Interviewer: What surface does this nanobody cover?

Designer: A largely helical, partly acidic face and a neighbouring strand of the preprotein translocase subunit SecD from Pseudomonadota, possibly a single domain of it. All structures and binding changes here are computed predictions, not observations.

Interviewer: The target sequence is: MKAQDLLPDNVNKGHFNNIEVRKGTVGAFLINAKVWLDSTSSTIQRHEAEQDIIEAIPALRALGLFDILDVREHALKALIQSQ

The starting nanobody is: EVQLVESGGGVVQPGGSLRLSCAASGFTDSNSIVYWYRQAAGIERELIASILSSGSAGYVKSVKGRFTISRDNSENTMYLQMNSLRAEDTGLYYCAKRVPNRFGAAPPGEPREEYWGQGTLVTVSS

A model of the two together, with the target as the first chain:
Amino acid sequence: MKAQDLLPDNVNKGHFNNIEVRKGTVGAFLINAKVWLDSTSSTIQRHEAEQDIIEAIPALRALGLFDILDVREHALKALIQSQ
Amino acid sequence: EVQLVESGGGVVQPGGSLRLSCAASGFTDSNSIVYWYRQAAGIERELIASILSSGSAGYVKSVKGRFTISRDNSENTMYLQMNSLRAEDTGLYYCAKRVPNRFGAAPPGEPREEYWGQGTLVTVSS
Repeated sequence: MKAQDLLPDNVNKGHFNNIEVRKGTVGAFLINAKVWLDSTSSTIQRHEAEQDIIEAIPALRALGLFDILDVREHALKALIQSQ
Repeated sequence: EVQLVESGGGVVQPGGSLRLSCAASGFTDSNSIVYWYRQAAGIERELIASILSSGSAGYVKSVKGRFTISRDNSENTMYLQMNSLRAEDTGLYYCAKRVPNRFGAAPPGEPREEYWGQGTLVTVSS
């Protein structure tokens, strides 16, 4: 199954376990996690990345991401588990 | 129903201090980030500070060390303490509260929807 078979290129959202999920949510989560963990990020940049990570968690759970993959990073895992 | 109201603006001399308040109503408090912006005449709004619900505060370089953002979650009120004010700090100051993203994460750098107040004017002049 290709990505476009799941969500066509002109469709930005889909439903997974009755949760509406934005296209690219896993990719955005990874990019935000890198910013959040980067010691060179400003505090404001880390604030925005943290909020974006937190807001993505329901969608990532609906996709089953954490049923299959485990988060290696201690701080990131703790953030996710606190939600 | 959702409202943000800024107050505490006024006229001060260079080197003076002001404390701005932002009263929020109609929100269910959650993990939402709050910002302060300012806008000088003829210039786009500038983000100057952010605060998480945890109380963790961040600032841009031009105000760091002079301004302090804080929040009182029990009163749904956010504050900006401004010290050592300069003429270039003159402008209209807005608080803003992030609209929760219903559809999952946005990429870094993507504009976020925010609720805005009407602004409070700060004038720094002798």

Numbering runs sequentially along each chain. What does glycine in place of the binder's Ser50 do?

Designer: Ser50, in CDR2, hydrogen-bonds to target His47. The mutation is predicted to destabilize the complex severely. No reliable pose emerges, suggesting that this small hydroxyl helps anchor the binder. The starting design remains the parent, meaning the best so far, which only a better candidate replaces.

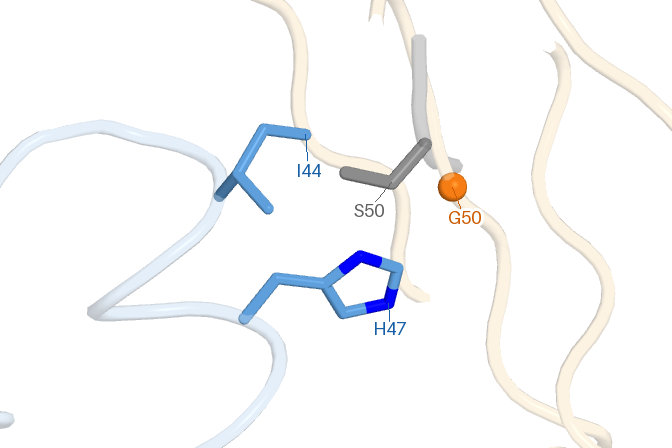
Glycine in place of Ser50 near target Ile44 and His47, with the old side chain gray, the new residue orange and the target blue. These views use one predicted model apiece and draw its polar contacts as dashes; a bond that most other predictions lack is treated as absent in the text.

Interviewer: And leucine in place of both Ile33 and Ala106?

Designer: Ile33 in CDR1 rests against target His47, Glu48 and Gln51, while Ala106 in CDR3 grazes target Ala28. The pair is predicted to stabilize the complex and is carried forward. Leu33 keeps the same partners, and Leu106 meets target Arg22 while its backbone bonds to Asn32. Binder Asn101 and Ala105 also gain contacts. A snugger CDR3 may help, but neither mutation is isolated.

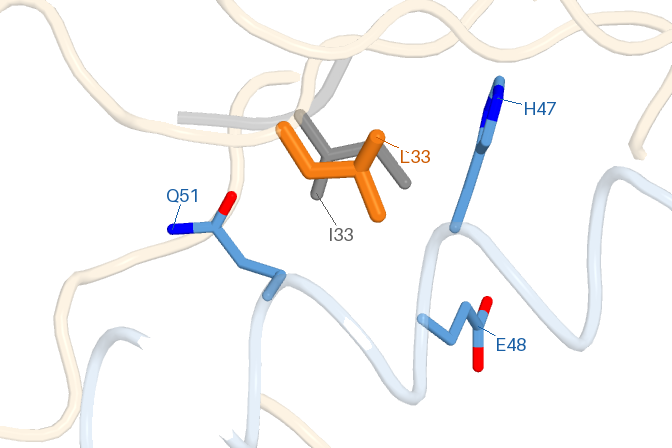
Leucine in place of Ile33, with target His47, Glu48 and Gln51.

Interviewer: What about lysine in place of Asn31?

Designer: This CDR1 residue bonds through its backbone to target Gln51. Predicted stability is essentially unchanged, so the parent stays. Lysine only brushes Gln51, and the side chain here probably matters little.

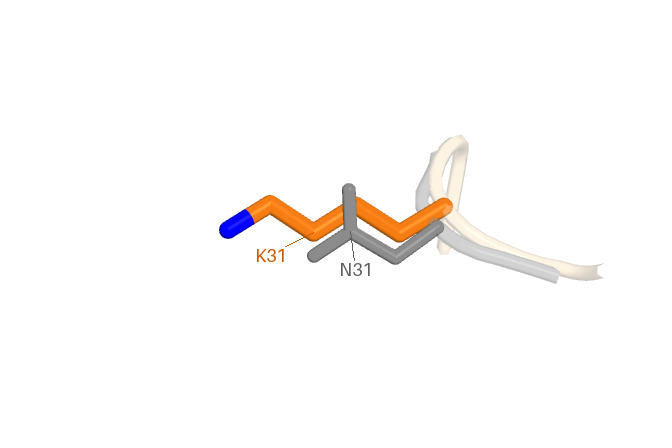
Lysine in place of Asn31, with no target residue close enough to draw.

Interviewer: Suppose that lysine comes with glycine in place of Phe103 and Ala105, and leucine in place of Pro107?

Designer: In CDR3, Phe103 lies against target Lys13 and Glu20 and pairs backbones with Arg22. Ala105 and Pro107 both contact target Ala28. This candidate is predicted to stabilize the complex and becomes the parent.

Gly103 keeps the pairing and adds a backbone bond to target Thr25, while Leu107 covers target Ala28 and Ile31. Lys31 and Gly105 make only faint contact, and binder Asn101 and Leu106 let go of Arg22. The glycines may let the loop settle while leucine covers more nonpolar surface, though their contributions cannot be separated.

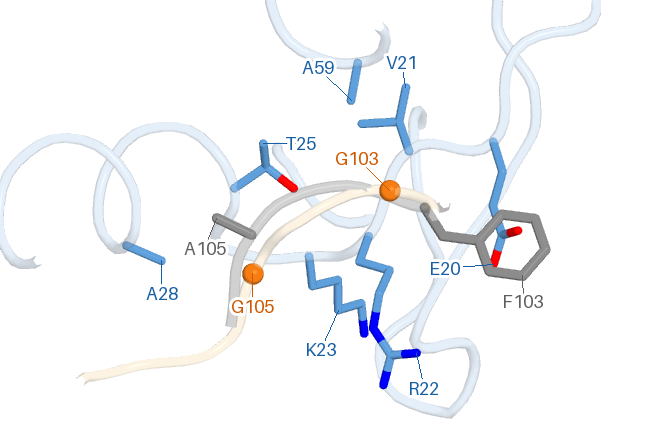
Glycine in place of Phe103 and Ala105, near target Glu20, Arg22, Thr25 and Ala28.

Interviewer: How about isoleucine in place of Tyr59, with arginine in place of Pro100?

Designer: Tyr59 in CDR2 skims target Ile44, and Pro100 in CDR3 skims target Glu55. Together the mutations are predicted to destabilize the complex. Ile59 has no lasting contact, although Arg100 leans on Glu55 and binder Leu106 regains target Arg22. Losing proline's rigidity or tyrosine's ring may outweigh those gains.

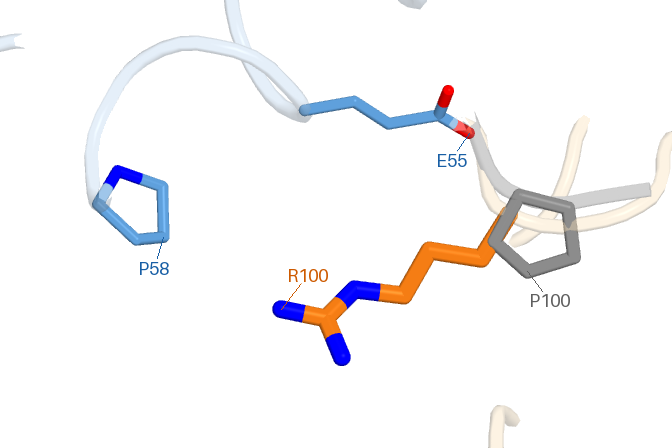
Arginine in place of Pro100, with target Glu55 and Pro58.

Interviewer: Take threonine in place of Ser56, valine in place of Ala57, asparagine in place of Gly58 and tyrosine in place of Arg98.

Designer: Ser56 hydrogen-bonds to target His47, which its two CDR2 neighbours lightly touch. Arg98 in CDR3 forms salt bridges with target Glu48, Asp52 and Glu55. The combination is predicted to destabilize the complex greatly, leaving no dependable pose. Crowding at His47 and lost charge pairing are both plausible causes.

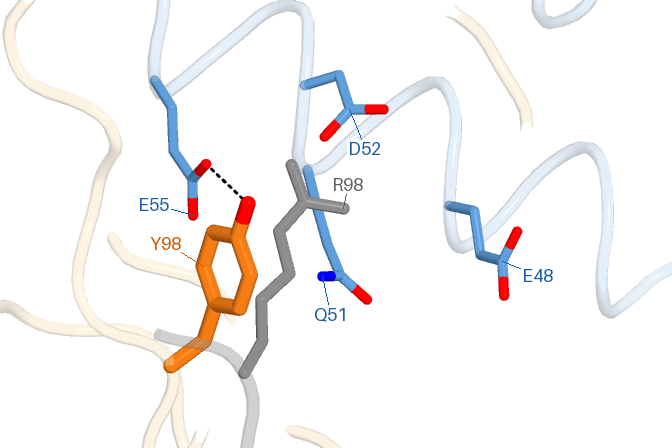
Tyrosine in place of Arg98, with target Glu48, Gln51, Asp52 and Glu55.

Interviewer: What of arginine in place of Gly103 and glutamate in place of Leu107?

Designer: Gly103 makes backbone bonds to target Arg22 and Thr25, and Leu107 covers target Ala28 and Ile31. A large destabilization is predicted, and the binder cannot be placed with confidence. Arginine may disturb the loop's fit, or glutamate may put a charge against nonpolar surface.

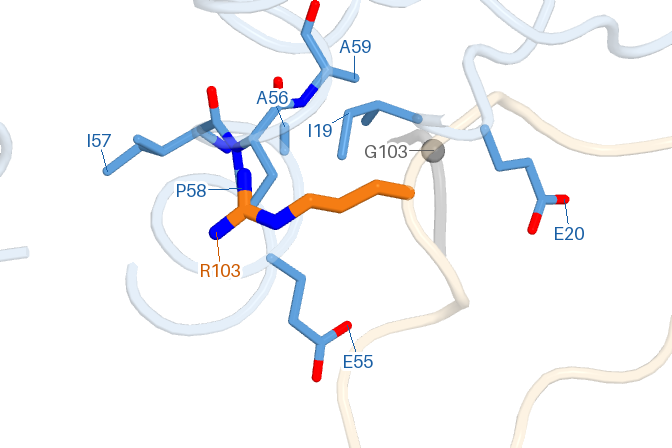
Arginine in place of Gly103, laid onto the parent's pose near target Glu20, Glu55 and Ala59.

Interviewer: And asparagine in place of Ser50, with proline in place of Gly104?

Designer: Ser50 bonds to target His47, while Gly104 in CDR3 grazes target Arg22, Thr25, Glu55 and Ala56. This pair is predicted to destabilize the complex. Asn50 keeps a His47 bond and adds contacts with target Ile44, but Pro104 merely brushes Thr25, and binder Gly103 loses both backbone bonds. Proline may force the loop out of shape.

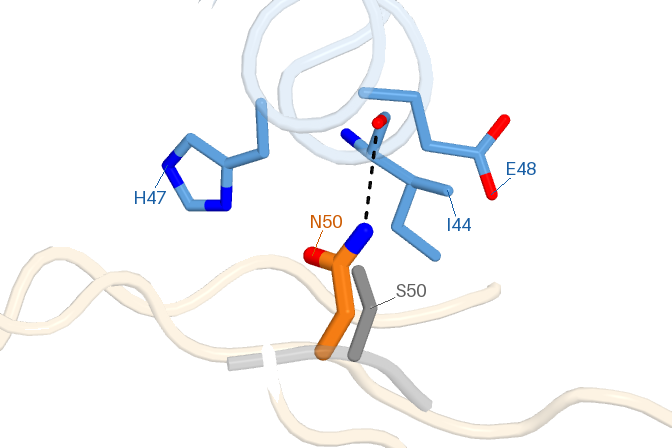
Asparagine in place of Ser50, with target Ile44, His47 and Glu48.

Interviewer: In CDR1, what about phenylalanine in place of Leu33 and aspartate in place of Tyr35?

Designer: Leu33 sits against target His47, Glu48 and Gln51, and Tyr35 rests on Glu48 and hydrogen-bonds to it. The mutations are predicted to destabilize the complex sharply. No trustworthy pose remains. The ring may be too bulky, and aspartate could repel Glu48.

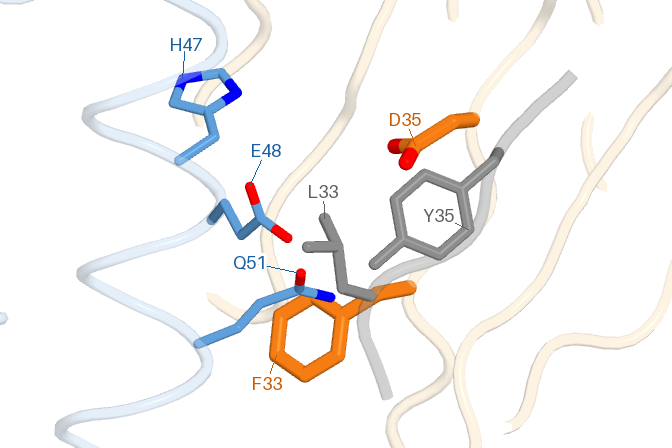
Phenylalanine in place of Leu33 and aspartate in place of Tyr35, with target His47, Glu48 and Gln51.

Interviewer: What does glutamine in place of Gly105 do?

Designer: Gly105 lightly touches target Gly24, Thr25 and Ala28. Glutamine is predicted to destabilize the complex. It makes new hydrogen bonds to target Arg22 and Thr25, yet binder Gly103 loses its backbone pairing with Arg22. That pairing seems worth more than the added bonds.

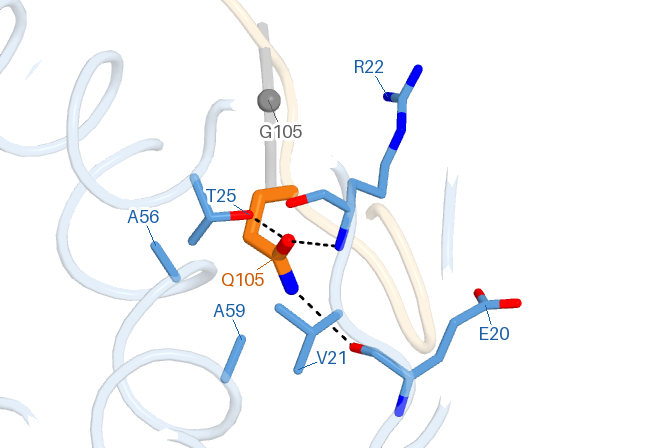
Glutamine in place of Gly105, with the parent laid onto the new pose near target Val21, Arg22 and Thr25.

Interviewer: And valine in place of Ser50, with threonine in place of Ser56?

Designer: Both serines hydrogen-bond to target His47. This candidate is predicted to destabilize the complex strongly and has no convincing pose. Valine lacks a hydroxyl, and both replacements branch near the backbone, which may crowd the histidine.

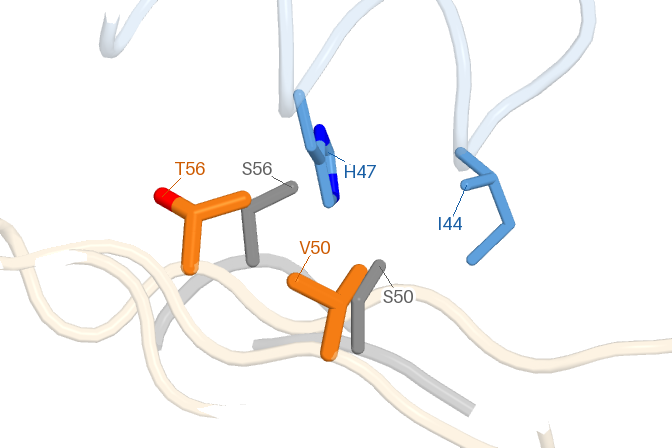
Valine in place of Ser50 and threonine in place of Ser56, with target Ile44 and His47.

Interviewer: What about phenylalanine in place of Asp29 and alanine in place of Leu106?

Designer: Asp29 in CDR1 has no persistent target contact, and Leu106 bonds through its backbone to target Asn32. The pair is predicted to stabilize the complex, so both enter the parent. Alanine keeps that bond, and Phe29 stays off the interface. Binder Arg98 now lies against target Glu48, but loses its Gln51 packing and its salt bridges to Glu48 and Glu55. These contacts do not explain the gain.

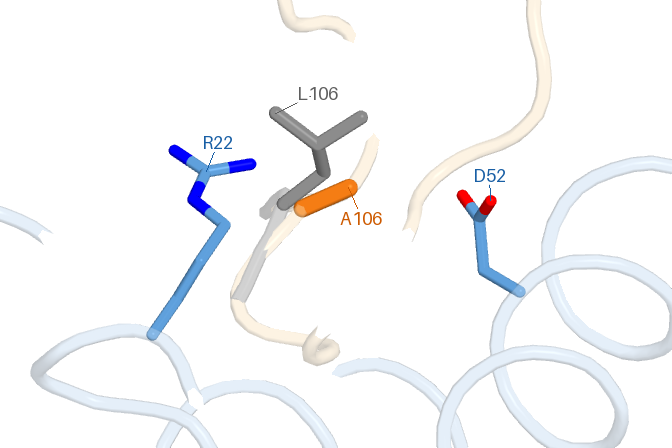
Alanine in place of Leu106, with target Arg22 and Asp52.

Interviewer: And isoleucine in place of Arg102?

Designer: Arg102 in CDR3 hardly reaches target Glu20 and Arg22. Isoleucine is predicted to stabilize the complex and is kept. It nestles against Glu20, while binder Asn101 gains contacts with target Asp52 and Glu55. Closer packing, and removing a positive charge near Arg22, are likely reasons.

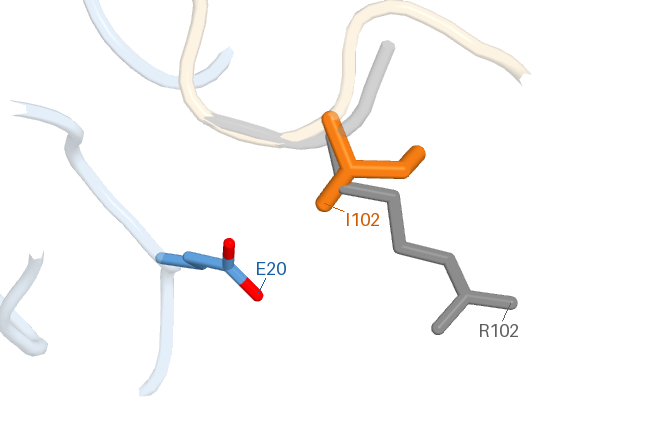
Isoleucine in place of Arg102, with target Glu20.

Interviewer: How about aspartate in place of Phe29, with glycine in place of Leu107?

Designer: Phe29 has no steady partner, whereas Leu107 covers target Ala28 and Ile31. The mutations are predicted to destabilize the complex heavily. Asp29 remains off the interface, Gly107 loses Ile31 and only grazes Ala28, and contacts shift at binder Leu33 and Arg98. Lost nonpolar packing probably contributes, though position 29 may too.

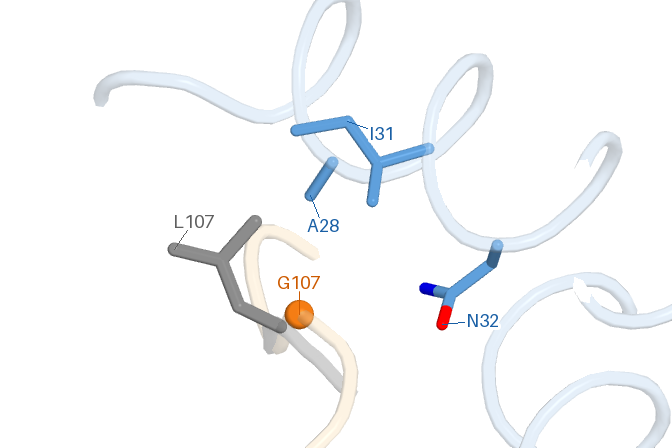
Glycine in place of Leu107, with target Ala28, Ile31 and Asn32.

Interviewer: And methionine in place of Leu107?

Designer: Again, leucine covers target Ala28 and Ile31. Methionine is predicted to leave stability about level, so the parent keeps leucine. It reaches the same two residues, suggesting that either sizeable nonpolar side chain serves.

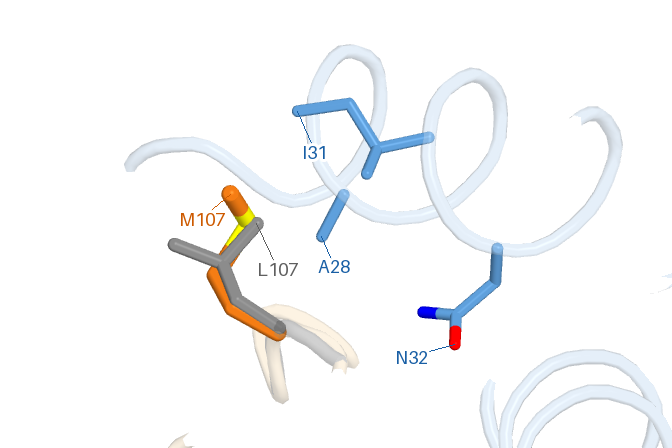
Methionine in place of Leu107, with target Ala28, Ile31 and Asn32.

Interviewer: What of valine in place of Ala106 and alanine in place of Pro108?

Designer: Ala106 bonds to target Asn32, and Pro108 in CDR3 spans target Ile31, Asn32 and Val35. This candidate is predicted to destabilize the complex. Both new residues make backbone bonds to Asn32, but Ala108 rests only on Val35, and binder Asn101 loses its packing against target Asp52. Proline's broader contact and stiffness may be missed.

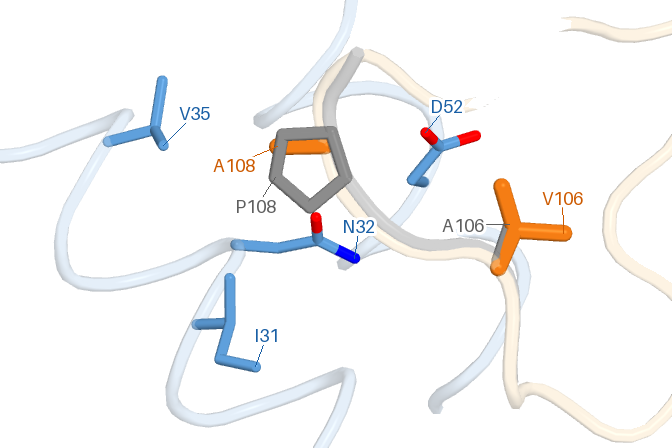
Alanine in place of Pro108 and valine in place of Ala106, with target Ile31, Asn32, Val35 and Asp52.

Interviewer: Consider histidine in place of Ser32 and Ser56, serine in place of Ala57 and asparagine in place of Arg98.

Designer: Ser32 in CDR1 skims target Gln51, Ser56 holds target His47, and Ala57 brushes target Thr43 and His47. Arg98 contacts target Glu48 and forms a salt bridge with Asp52. The set is predicted to destabilize the complex greatly. His32 and Ser57 remain peripheral and His56 keeps the hydrogen bonds, but Asn98 disengages, binder Asn101 loses Asp52, and Lys31 loses a backbone bond to Gln51. The missing arginine is a plausible cause, though it is not isolated.

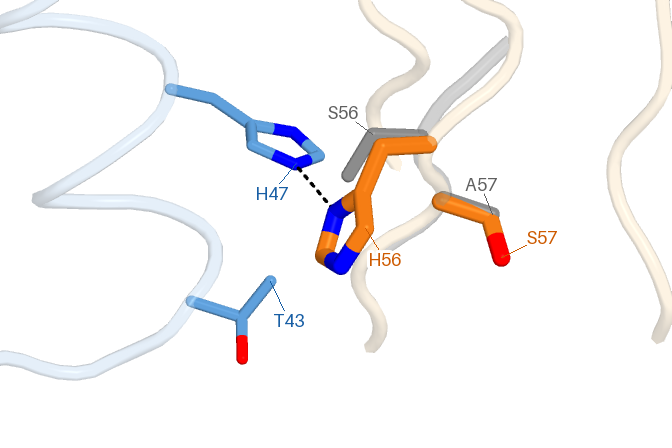
Histidine in place of Ser56 and serine in place of Ala57, with target Thr43 and His47.

Interviewer: Which design comes out best overall?

Designer: The parent carrying Phe29, Lys31, Leu33, Ile102, Gly103, Gly105 and Leu107. Together these are predicted to stabilize the complex greatly relative to the start, with a confidently modelled interface.

Its sequence is: EVQLVESGGGVVQPGGSLRLSCAASGFTFSKSLVYWYRQAAGIERELIASILSSGSAGYVKSVKGRFTISRDNSENTMYLQMNSLRAEDTGLYYCAKRVPNIGGGALPGEPREEYWGQGTLVTVSS

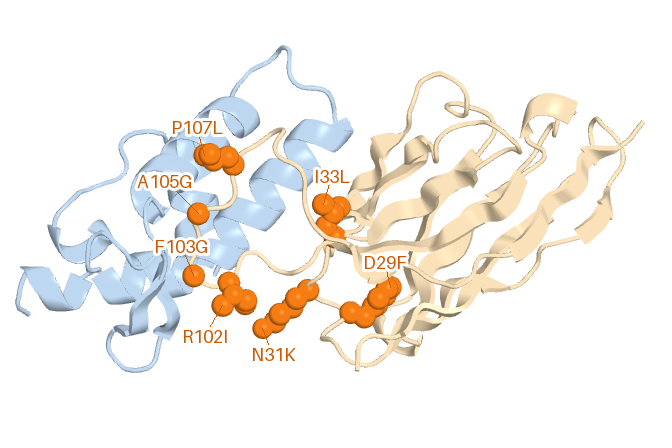
The whole final complex, with the target pale blue, the binder pale orange and side chains that differ from the start as orange spheres.

Interviewer: So what does this target want from a binder?

Designer: The predictions favor small hydroxyl side chains at binder positions 50 and 56 around target His47, with Leu33 and Tyr35 against target Glu48. Binder Arg98 and Arg112 supply positive charge to target Asp52.

Along CDR3, they favor isoleucine at 102 against target Glu20, and glycines at 103 to 105, where the backbone meets target Arg22 and Thr25. Leucine or methionine at 107, followed by Pro108, covers the nonpolar patch of target Ala28, Ile31 and Val35.

They argue against crowding His47, placing acids beside Glu48 or that patch, and adding contacts at the expense of the backbone pairing with Arg22. Much of this rests on combined mutations, so the clearest lessons come from binder positions 50, 102, 105 and 107, each also changed alone.